Mutating an antibody Fv against a DUF3168 domain-containing protein

The target is a DUF3168 domain-containing protein from Ligilactobacillus: MTPDQLIYDYLFELSLDAGYTTYDHLPLESENAPYPFVVIGAVQTIPTTTKNAVYGQITVNIDVWGNAESRFEVSKIMNDIFVQAMQPVRIQGYSIRLRIDRSDNQIIQDMSVPNTILNHGMLTLIFNIN

The starting Fv, with its heavy chain (HC) and light chain (LC) each numbered sequentially, is: VH: QVQLQESGPGLVKPSETLSLTCTVSGFGGRIYSYHWVRQAPGKGLEWLGVIDLTGSTDYNTPFTSRLTISVDTSKNQFSLKLSSVTAADTAVYYCARQNITYLAHWGQGTLVTVSS VL: EIVLTQSPDFQSVTPKEKVTITCRASQSVIFNLHWYQQKPDQSPKLLIKHATTLVSGIPSRFSGSGSGTDFTLTINSLEAEDAATYYCQQQDDQPVTFGQGTKLEIK

Predicted starting complex, target first:
Amino acid sequence: MTPDQLIYDYLFELSLDAGYTTYDHLPLESENAPYPFVVIGAVQTIPTTTKNAVYGQITVNIDVWGNAESRFEVSKIMNDIFVQAMQPVRIQGYSIRLRIDRSDNQIIQDMSVPNTILNHGMLTLIFNIN
Amino acid sequence: QVQLQESGPGLVKPSETLSLTCTVSGFGGRIYSYHWVRQAPGKGLEWLGVIDLTGSTDYNTPFTSRLTISVDTSKNQFSLKLSSVTAADTAVYYCARQNITYLAHWGQGTLVTVSS
Amino acid sequence: EIVLTQSPDFQSVTPKEKVTITCRASQSVIFNLHWYQQKPDQSPKLLIKHATTLVSGIPSRFSGSGSGTDFTLTINSLEAEDAATYYCQQQDDQPVTFGQGTKLEIK
């Protein structure tokens, strides 16, 4: 099993375990997804720039969506996921550690759905795997 | 909701091998691992070891020479064998599933008595 | 091996009182410290994960605090059904270890 698939599975389960509605894709409007919800995005491997760096830096983008009135709830979900991801873990022989200094988040208003204002939290998590 | 159930003989003679099986309602994702924990009568909890779905194991140090944990993913089972038992091995044996770093789901436990 | 030392070993308590149980780790476990309740003849039940996070379905009178080496489980208004033995557990490093347990009884 590849480390990037392992990180994806870990974050998806972490979000579910925290009690959040979680998707592996942005749900269609017709799916009537309940706000707020979490989307665990594609995993990408980031090349290291030094020979002494830990092999396998992996980036995961996480999106948290809330309705117009849910800005604080979106912020809380993002913080909960971030804090839980700070816990170093060992899964199937891999040591997984969040790079706090390289991870970031922001919340914006999204108007891409007609006549609707949404709060969109964007969380980028970067992990070292060894 | 995952469920775990221990099974095996409740009485084992000294010097023989204690053998238990934990049946799991479904192993779920690849991130989970499965533990054996025991509790001697009137005593605290003692960790025995862990196995993941690849068959990779880790054992508590006092047990490394006597303990074998195995998994059969086709049967949704993992097993414990503890060789050369003595009365000190009399305990309730629990199986549990690890979520992340904590043991979220436990079996009901099974008492194993080691007696002549 | 990380040794977890709980205090007290035993406490006799009156309903509605606040109860505090401590767990001290021999080295830092960061937040990888979990609390379990075990009633007589039952399996352990997870109460608090990652030192402070209340598990879904557990009454809000239970809370956890601490990080690093010093951790506390608090029951803010004890109920009779809370009579049990409480264990802390770490999994920051193997082997997995448990505290020796704290038994609570109702006066």

All structures and effects on binding described here are computed predictions, and none comes from a laboratory measurement.

1. HC D52, in CDR-H2, just brushes the target's Q92. Were the binder to carry HC D52G, how would it fare against the starting design? Likely worse. The mutant cannot be placed reliably on the target. Glycine removes the side chain and frees the backbone, so the loop may lose some of its shape.

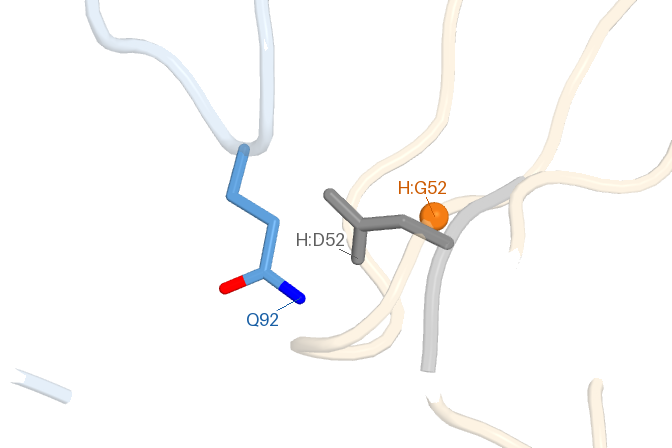
HC D52G beside target Q92, with the old side chain in gray, the new residue in orange and the target in blue. Here and below, any dashes link polar atoms that lie close in one sampled model; the text goes by what most predictions agree on, which may be fewer bonds.

2. HC Y102, in CDR-H3, hydrogen bonds to the target's D17. Does HC Y102R bind more tightly or more loosely? More loosely, the prediction says, and no dependable binding mode emerges. Arginine could in principle pair with aspartate, but a matching charge seems insufficient to replace the tyrosine in this background.

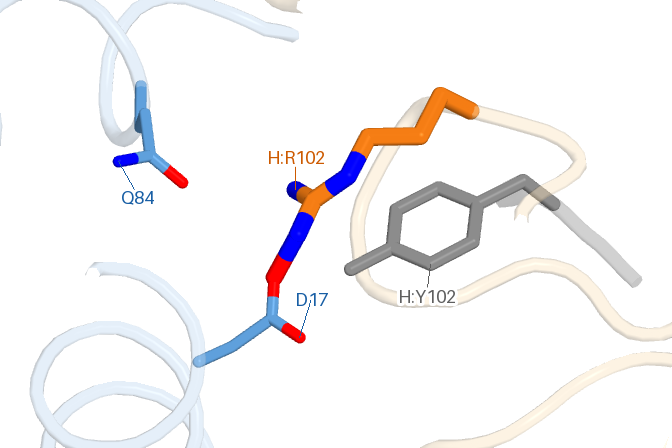
HC Y102R with target D17 and Q84.

3. HC R30, in CDR-H1, rests against the target's M1 and forms a salt bridge with its D9. How would HC R30S change engagement? It strengthens predicted engagement, and this mutant becomes the current lead. Serine keeps the M1 contact and gives up the salt bridge. Meanwhile HC I100 reaches target E13, and HC T101 and LC H50 gain hydrogen bonds to target Q87. A shorter side chain may let the other loops settle more closely.

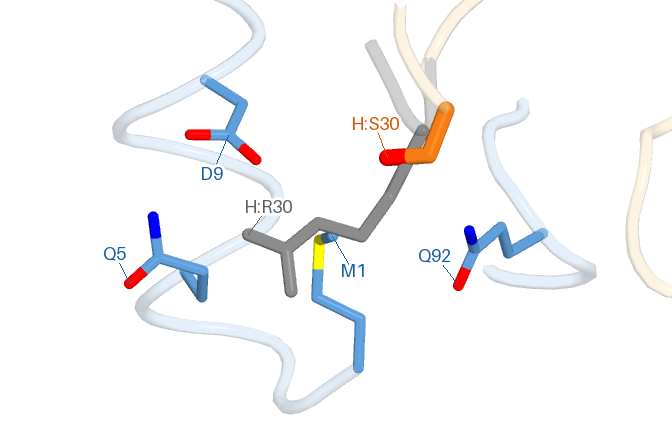
HC R30S with target M1, Q5, D9 and Q92.

4. LC F31, in CDR-L1, lies against V83 on a target helix. Does LC F31N gain or lose affinity? It loses predicted affinity, and its position on the target becomes uncertain. Small, polar asparagine is probably a poor substitute for a ring that covers a hydrophobic side chain.

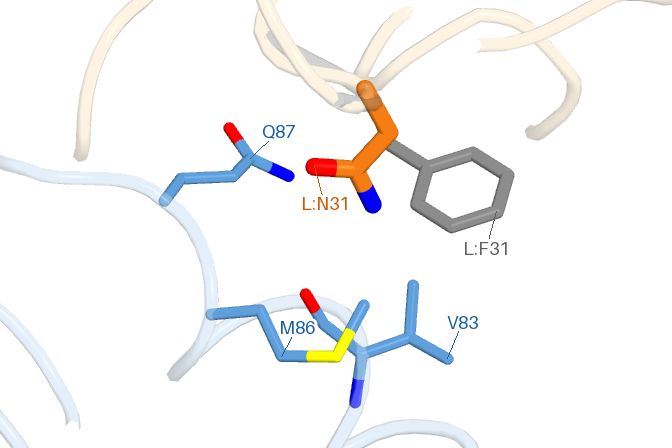
LC F31N with target V83, M86 and Q87.

5. In the current lead, HC D52 hydrogen bonds to the backbone of target Q92, and HC Y102 to target D17. In CDR-L3, LC D92 and LC Q94 meet the target's P88 and R90, respectively. Would HC D52T/Y102R with LC D92F/Q94D bind better or worse? Neither: it is predicted to bind about the same, so the lead stays. The threonine touches Q92 without the hydrogen bond, the arginine forms a salt bridge with D17, and both new LC residues only graze the target. Elsewhere, HC S30 and HC N99 gain hydrogen bonds, while HC T101 loses its bond and LC F31 leaves target V83. Gains and losses may simply cancel.

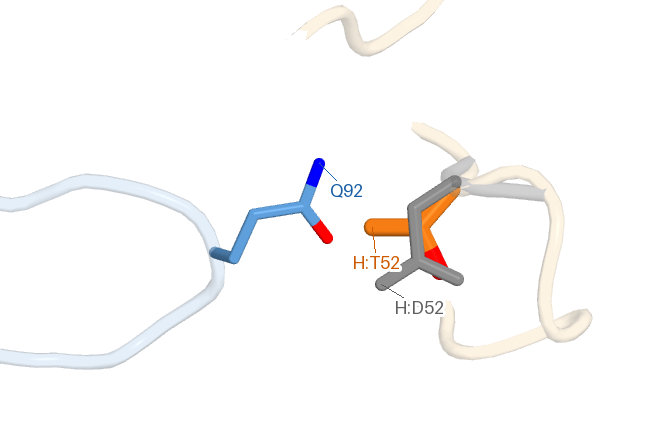
HC D52T beside target Q92.

6. LC K49, a framework residue, makes a salt bridge with the target's D17. Does LC K49Q make this a weaker binder? No, it is predicted to be far stronger, and it becomes the current lead. Glutamine only skims target Q84, but HC D58 gains a salt bridge with target R90, HC S30 hydrogen bonds to target Q92, and HC T101 now bonds to target Q87 through its backbone. The benefit plausibly comes from this wider adjustment of the interface, since the glutamine itself touches so little.

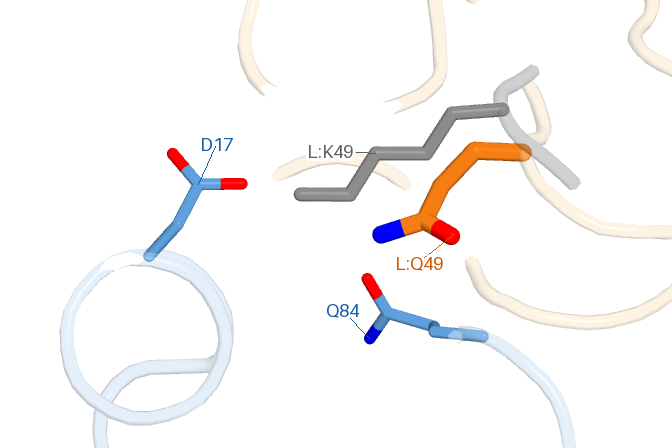
LC K49Q with target D17 and Q84.

7. HC I100, in CDR-H3, nestles against Y10, E13 and L14 on a target helix. How would a binder carrying HC I100L fare against the current lead? Likely far worse. Leucine touches the same residues, so the local contacts do not explain the drop. Further away, HC Y32 gains a hydrogen bond to target E13, but HC D58 loses target R90 and HC T101 loses target Q87. The different branching may nudge the neighboring loops in this background.

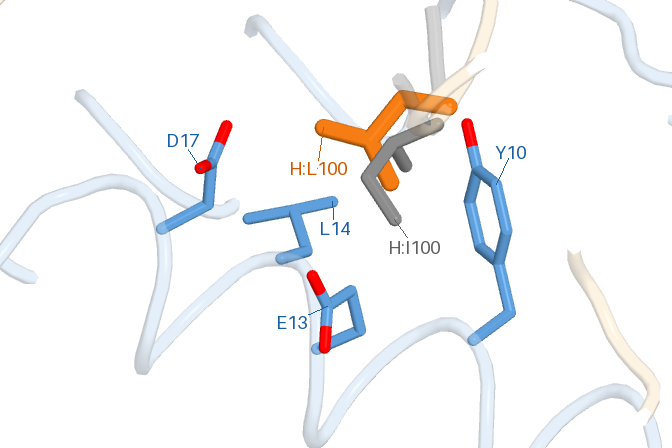
HC I100L with target Y10, E13, L14 and D17.

8. HC Q98 grazes target V89, HC T101 holds target Q87 through a backbone hydrogen bond, LC F31 covers target V83 and M86, and LC D92 skims target P88. Does HC Q98D/T101R with LC F31T/D92Y bind more tightly or more loosely? Far more loosely, according to the prediction. The binder shifts on the target: HC R101 meets target Y10 and Q84, LC T31 hydrogen bonds to target Q87, HC D98 finds no lasting partner, and LC Y92 hardly reaches P88. The salt bridge to target R90 also goes. Lost hydrophobic cover and a bulkier CDR-H3 could both contribute, but no single mutation can be blamed.

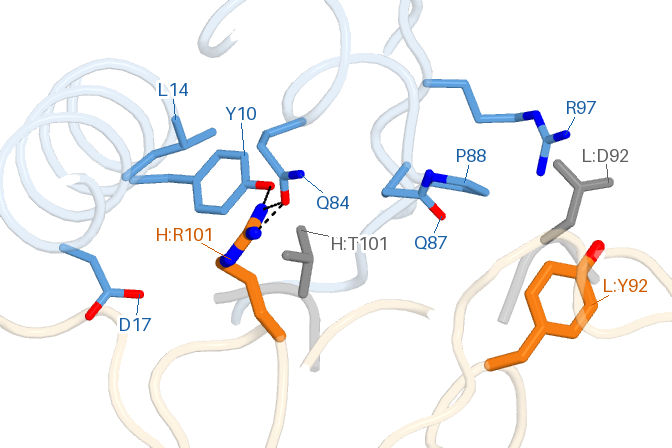
HC T101R and LC D92Y with target residues including Y10, Q84, Q87 and P88.

9. LC Q91, in CDR-L3, leans on the target's Q87. How would LC Q91N change engagement? It greatly weakens predicted engagement, leaving no trustworthy arrangement of the complex. Asparagine keeps the amide but is one carbon shorter, and with these neighboring residues the lost reach may matter.

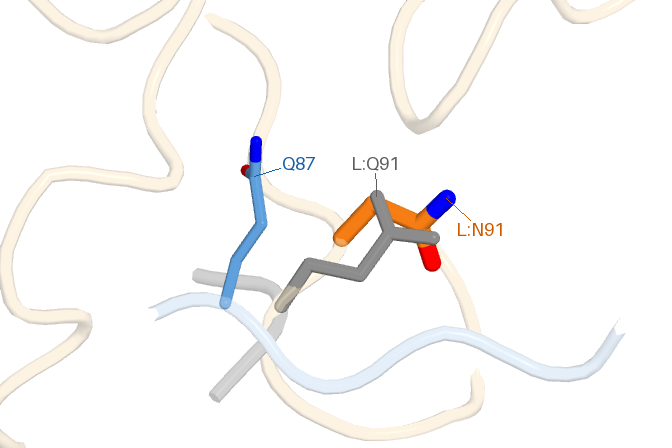
LC Q91N beside target Q87.

10. HC I31 sits against target D9, E13 and I91, and HC Y102 hydrogen bonds to target D17. LC H50 touches target V83 and Q84 and bonds to target Q87, which LC Q91 also contacts. Does HC I31H/Y102H with LC H50L/Q91M gain or lose affinity? It loses a great deal of predicted affinity, and no clear placement is found. Putting a polar ring at a hydrophobic contact while removing a hydrogen bonding partner of Q87 may be costly, though the individual effects cannot be separated.

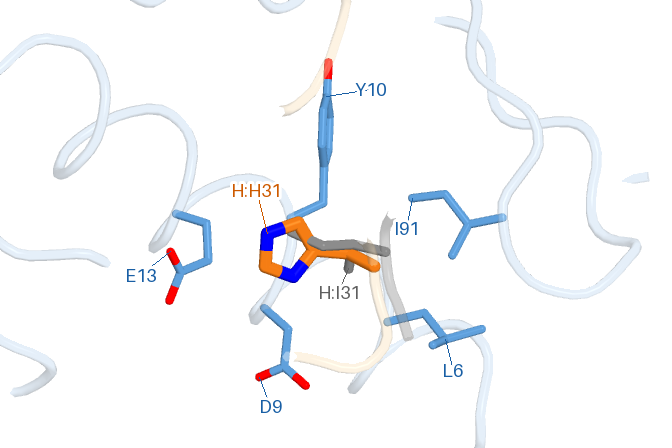
HC I31H with target L6, D9, Y10, E13 and I91.

11. LC D92 makes only glancing contact with the target's P88. Would LC D92Y alone bind better or worse than the current lead? Worse, by prediction. Tyrosine does settle against the proline, and HC Y32 and HC N99 gain hydrogen bonds to target E13. However, HC S30, HC D52 and HC T101 lose bonds to the target's Q92, G93 and Q87, respectively. In this setting, better local packing seems to come at the expense of the HC fit.

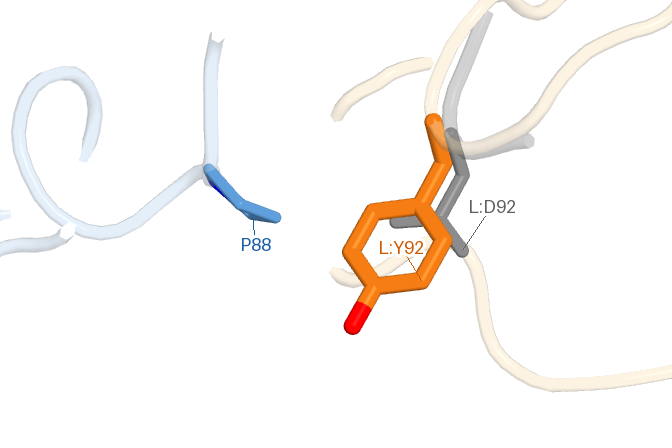
LC D92Y beside target P88.

12. In the current lead, LC F31 covers both V83 and M86 of the target. Does LC F31N make this version a weaker binder? Yes, it is expected to be far weaker. As in mutant 4, the complex has no well-defined arrangement, which supports the idea that this patch needs a nonpolar partner.

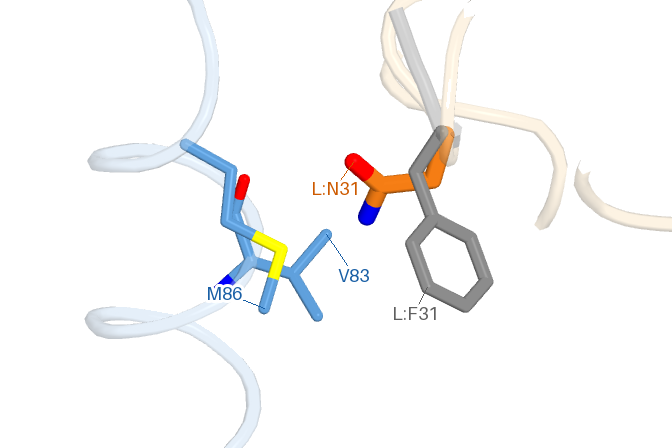
LC F31N with target V83 and M86.

13. LC D92 still sits at the fringe of the target's P88. Were the binder to carry LC D92G, how would it fare? Likely far worse than the current lead. Glycine keeps the same faint contact, but the HC D58 salt bridge to target R90 disappears, as do hydrogen bonds from HC S30 and HC T101. A more flexible CDR-L3 may give the adjacent HC loops less support.

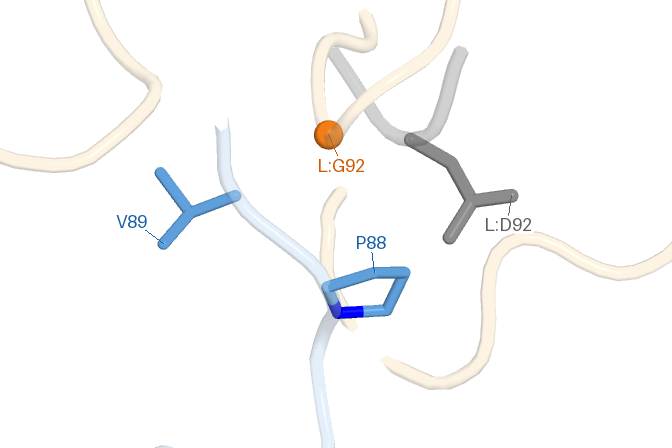
LC D92G with target P88 and V89.

14. LC F31 lies on target V83 and M86, and LC Q91 on target Q87, while LC Q49 and LC D92 lightly touch target Q84 and P88. Does LC F31I/Q49K/Q91N/D92Y bind more tightly or more loosely? More tightly in the prediction, and it becomes the current lead. Isoleucine fits against target V83, Q84 and Q87. The restored lysine makes a salt bridge with target D17 and hydrogen bonds to its backbone. Tyrosine rests on P88, which the asparagine just reaches. Both LC Q91N and LC D92Y hurt on their own, and removing the lysine helped earlier, so these positions appear to depend on one another. Isoleucine may make room for the others, but it is never tested alone.

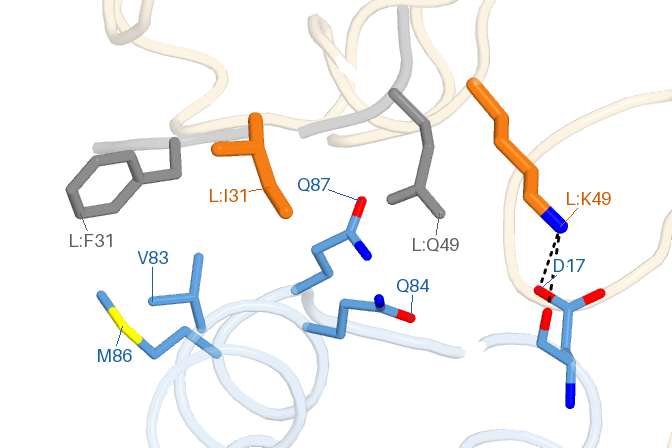
LC F31I/Q49K with target D17, V83, Q84, M86 and Q87.

15. HC I100 now spans target Y10, E13, L14 and D17. LC Y92 covers target P88, LC N91 grazes it, and LC Q94 has no consistent partner. How would HC I100L with LC N91M/Y92F/Q94Y change engagement? It leaves predicted engagement about unchanged, and the lead stays. Leucine and phenylalanine keep their predecessors' contacts, methionine makes no lasting one, and LC Y94 reaches target R90. LC H50 also gains a hydrogen bond to target Q84. Leucine was costly in mutant 7, so either this background accommodates it or the accompanying mutations compensate.

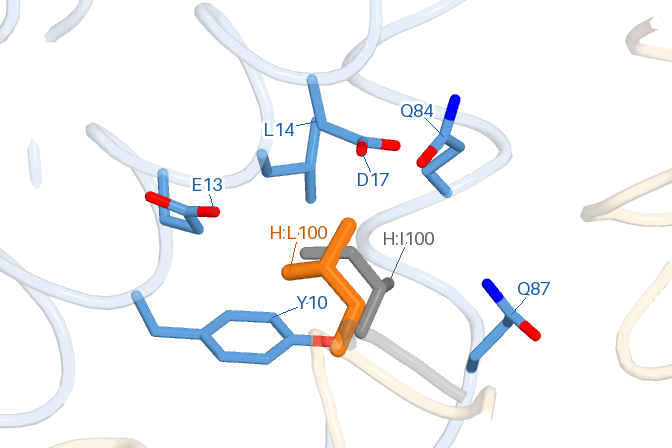
HC I100L with target Y10, E13, L14, D17, Q84 and Q87.

16. LC N91 has only a marginal contact with the target's P88. Does LC N91M alone gain or lose affinity? Neither: computed affinity is about the same, and asparagine is kept. Methionine touches P88 just as lightly, which suggests that the amide contributes little in this lead.

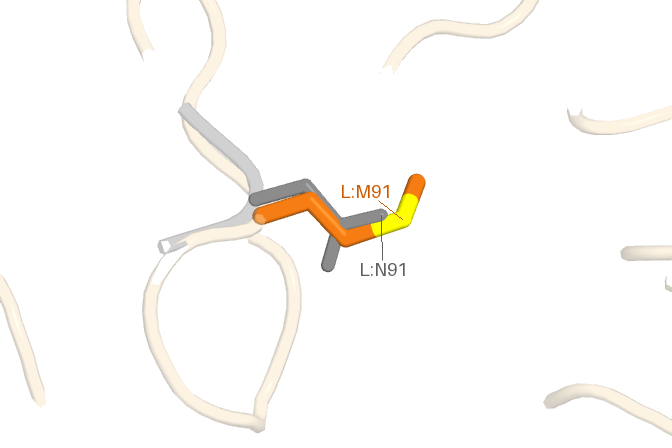
The site of LC N91M.

17. LC Y92 lays its ring against the target's P88. Would LC Y92V bind better or worse than the current lead? It is predicted to bind worse. Valine still meets the proline, but HC T101 and LC N32 lose their packing against target Q87, and LC H50 loses its hydrogen bond to it. The broader ring may help hold this version of the binder in position around Q87.

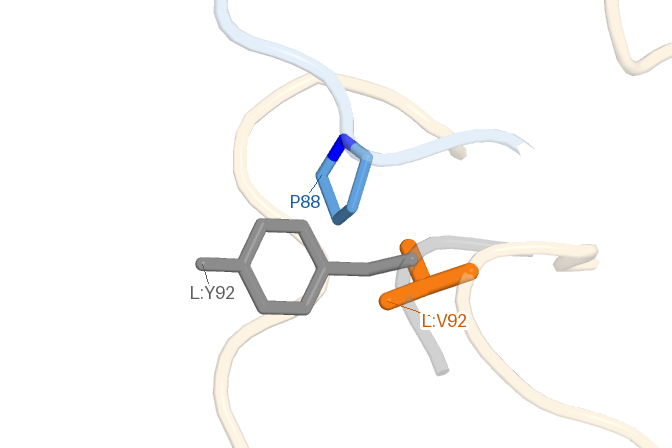
LC Y92V beside target P88.

The best design overall is mutant 14, which is predicted to bind far better than the start. It carries HC R30S and LC F31I/Q91N/D92Y, with LC K49 back as it began.

Its sequence is: VH: QVQLQESGPGLVKPSETLSLTCTVSGFGGSIYSYHWVRQAPGKGLEWLGVIDLTGSTDYNTPFTSRLTISVDTSKNQFSLKLSSVTAADTAVYYCARQNITYLAHWGQGTLVTVSS VL: EIVLTQSPDFQSVTPKEKVTITCRASQSVIINLHWYQQKPDQSPKLLIKHATTLVSGIPSRFSGSGSGTDFTLTINSLEAEDAATYYCQQNYDQPVTFGQGTKLEIK

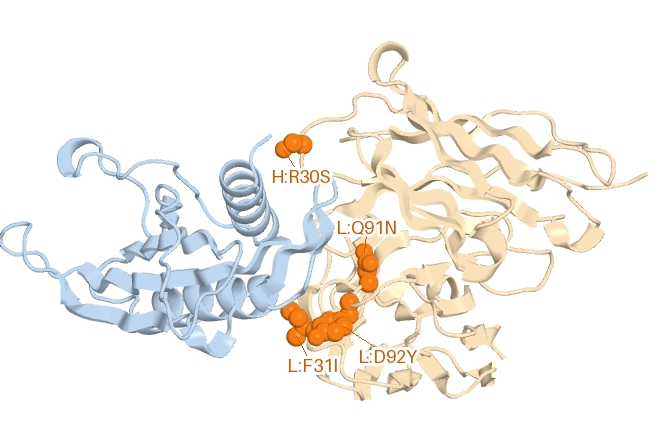
The final complex, with the target in pale blue, the binder in pale orange and the side chains that differ from the start as orange spheres.

The predictions favor a binder that grips both the target helix from D9 to D17 and the target stretch from V83 to G93. On the helix, HC I31 and HC I100 supply branched hydrophobic side chains around target Y10 and E13, while HC Y102 and LC K49 give target D17 a hydrogen bond donor and a positive charge. Small, polar serine is preferred to arginine at HC 30.

Along the second stretch, the predictions favor a hydrophobic residue at LC 31 over target V83, and polar partners for target Q87 at HC T101, LC N32 and LC H50. Aspartates suit CDR-H2, where HC D58 pairs with target R90 and HC D52 bonds to the backbone of target Q92 and G93. Alongside the other final LC residues, an aromatic ring at LC 92 suits target P88, and LC 91 accepts asparagine or methionine.

The predictions disfavor glycine at HC 52 or LC 92, asparagine at LC 31 and valine at LC 92. HC I100L and HC Y102R are also costly as single mutations, although each appears in a combination that breaks even. An individual salt bridge or a closer local contact does not guarantee better predicted binding here, so the LC residues at 31, 49, 91 and 92 are best judged together.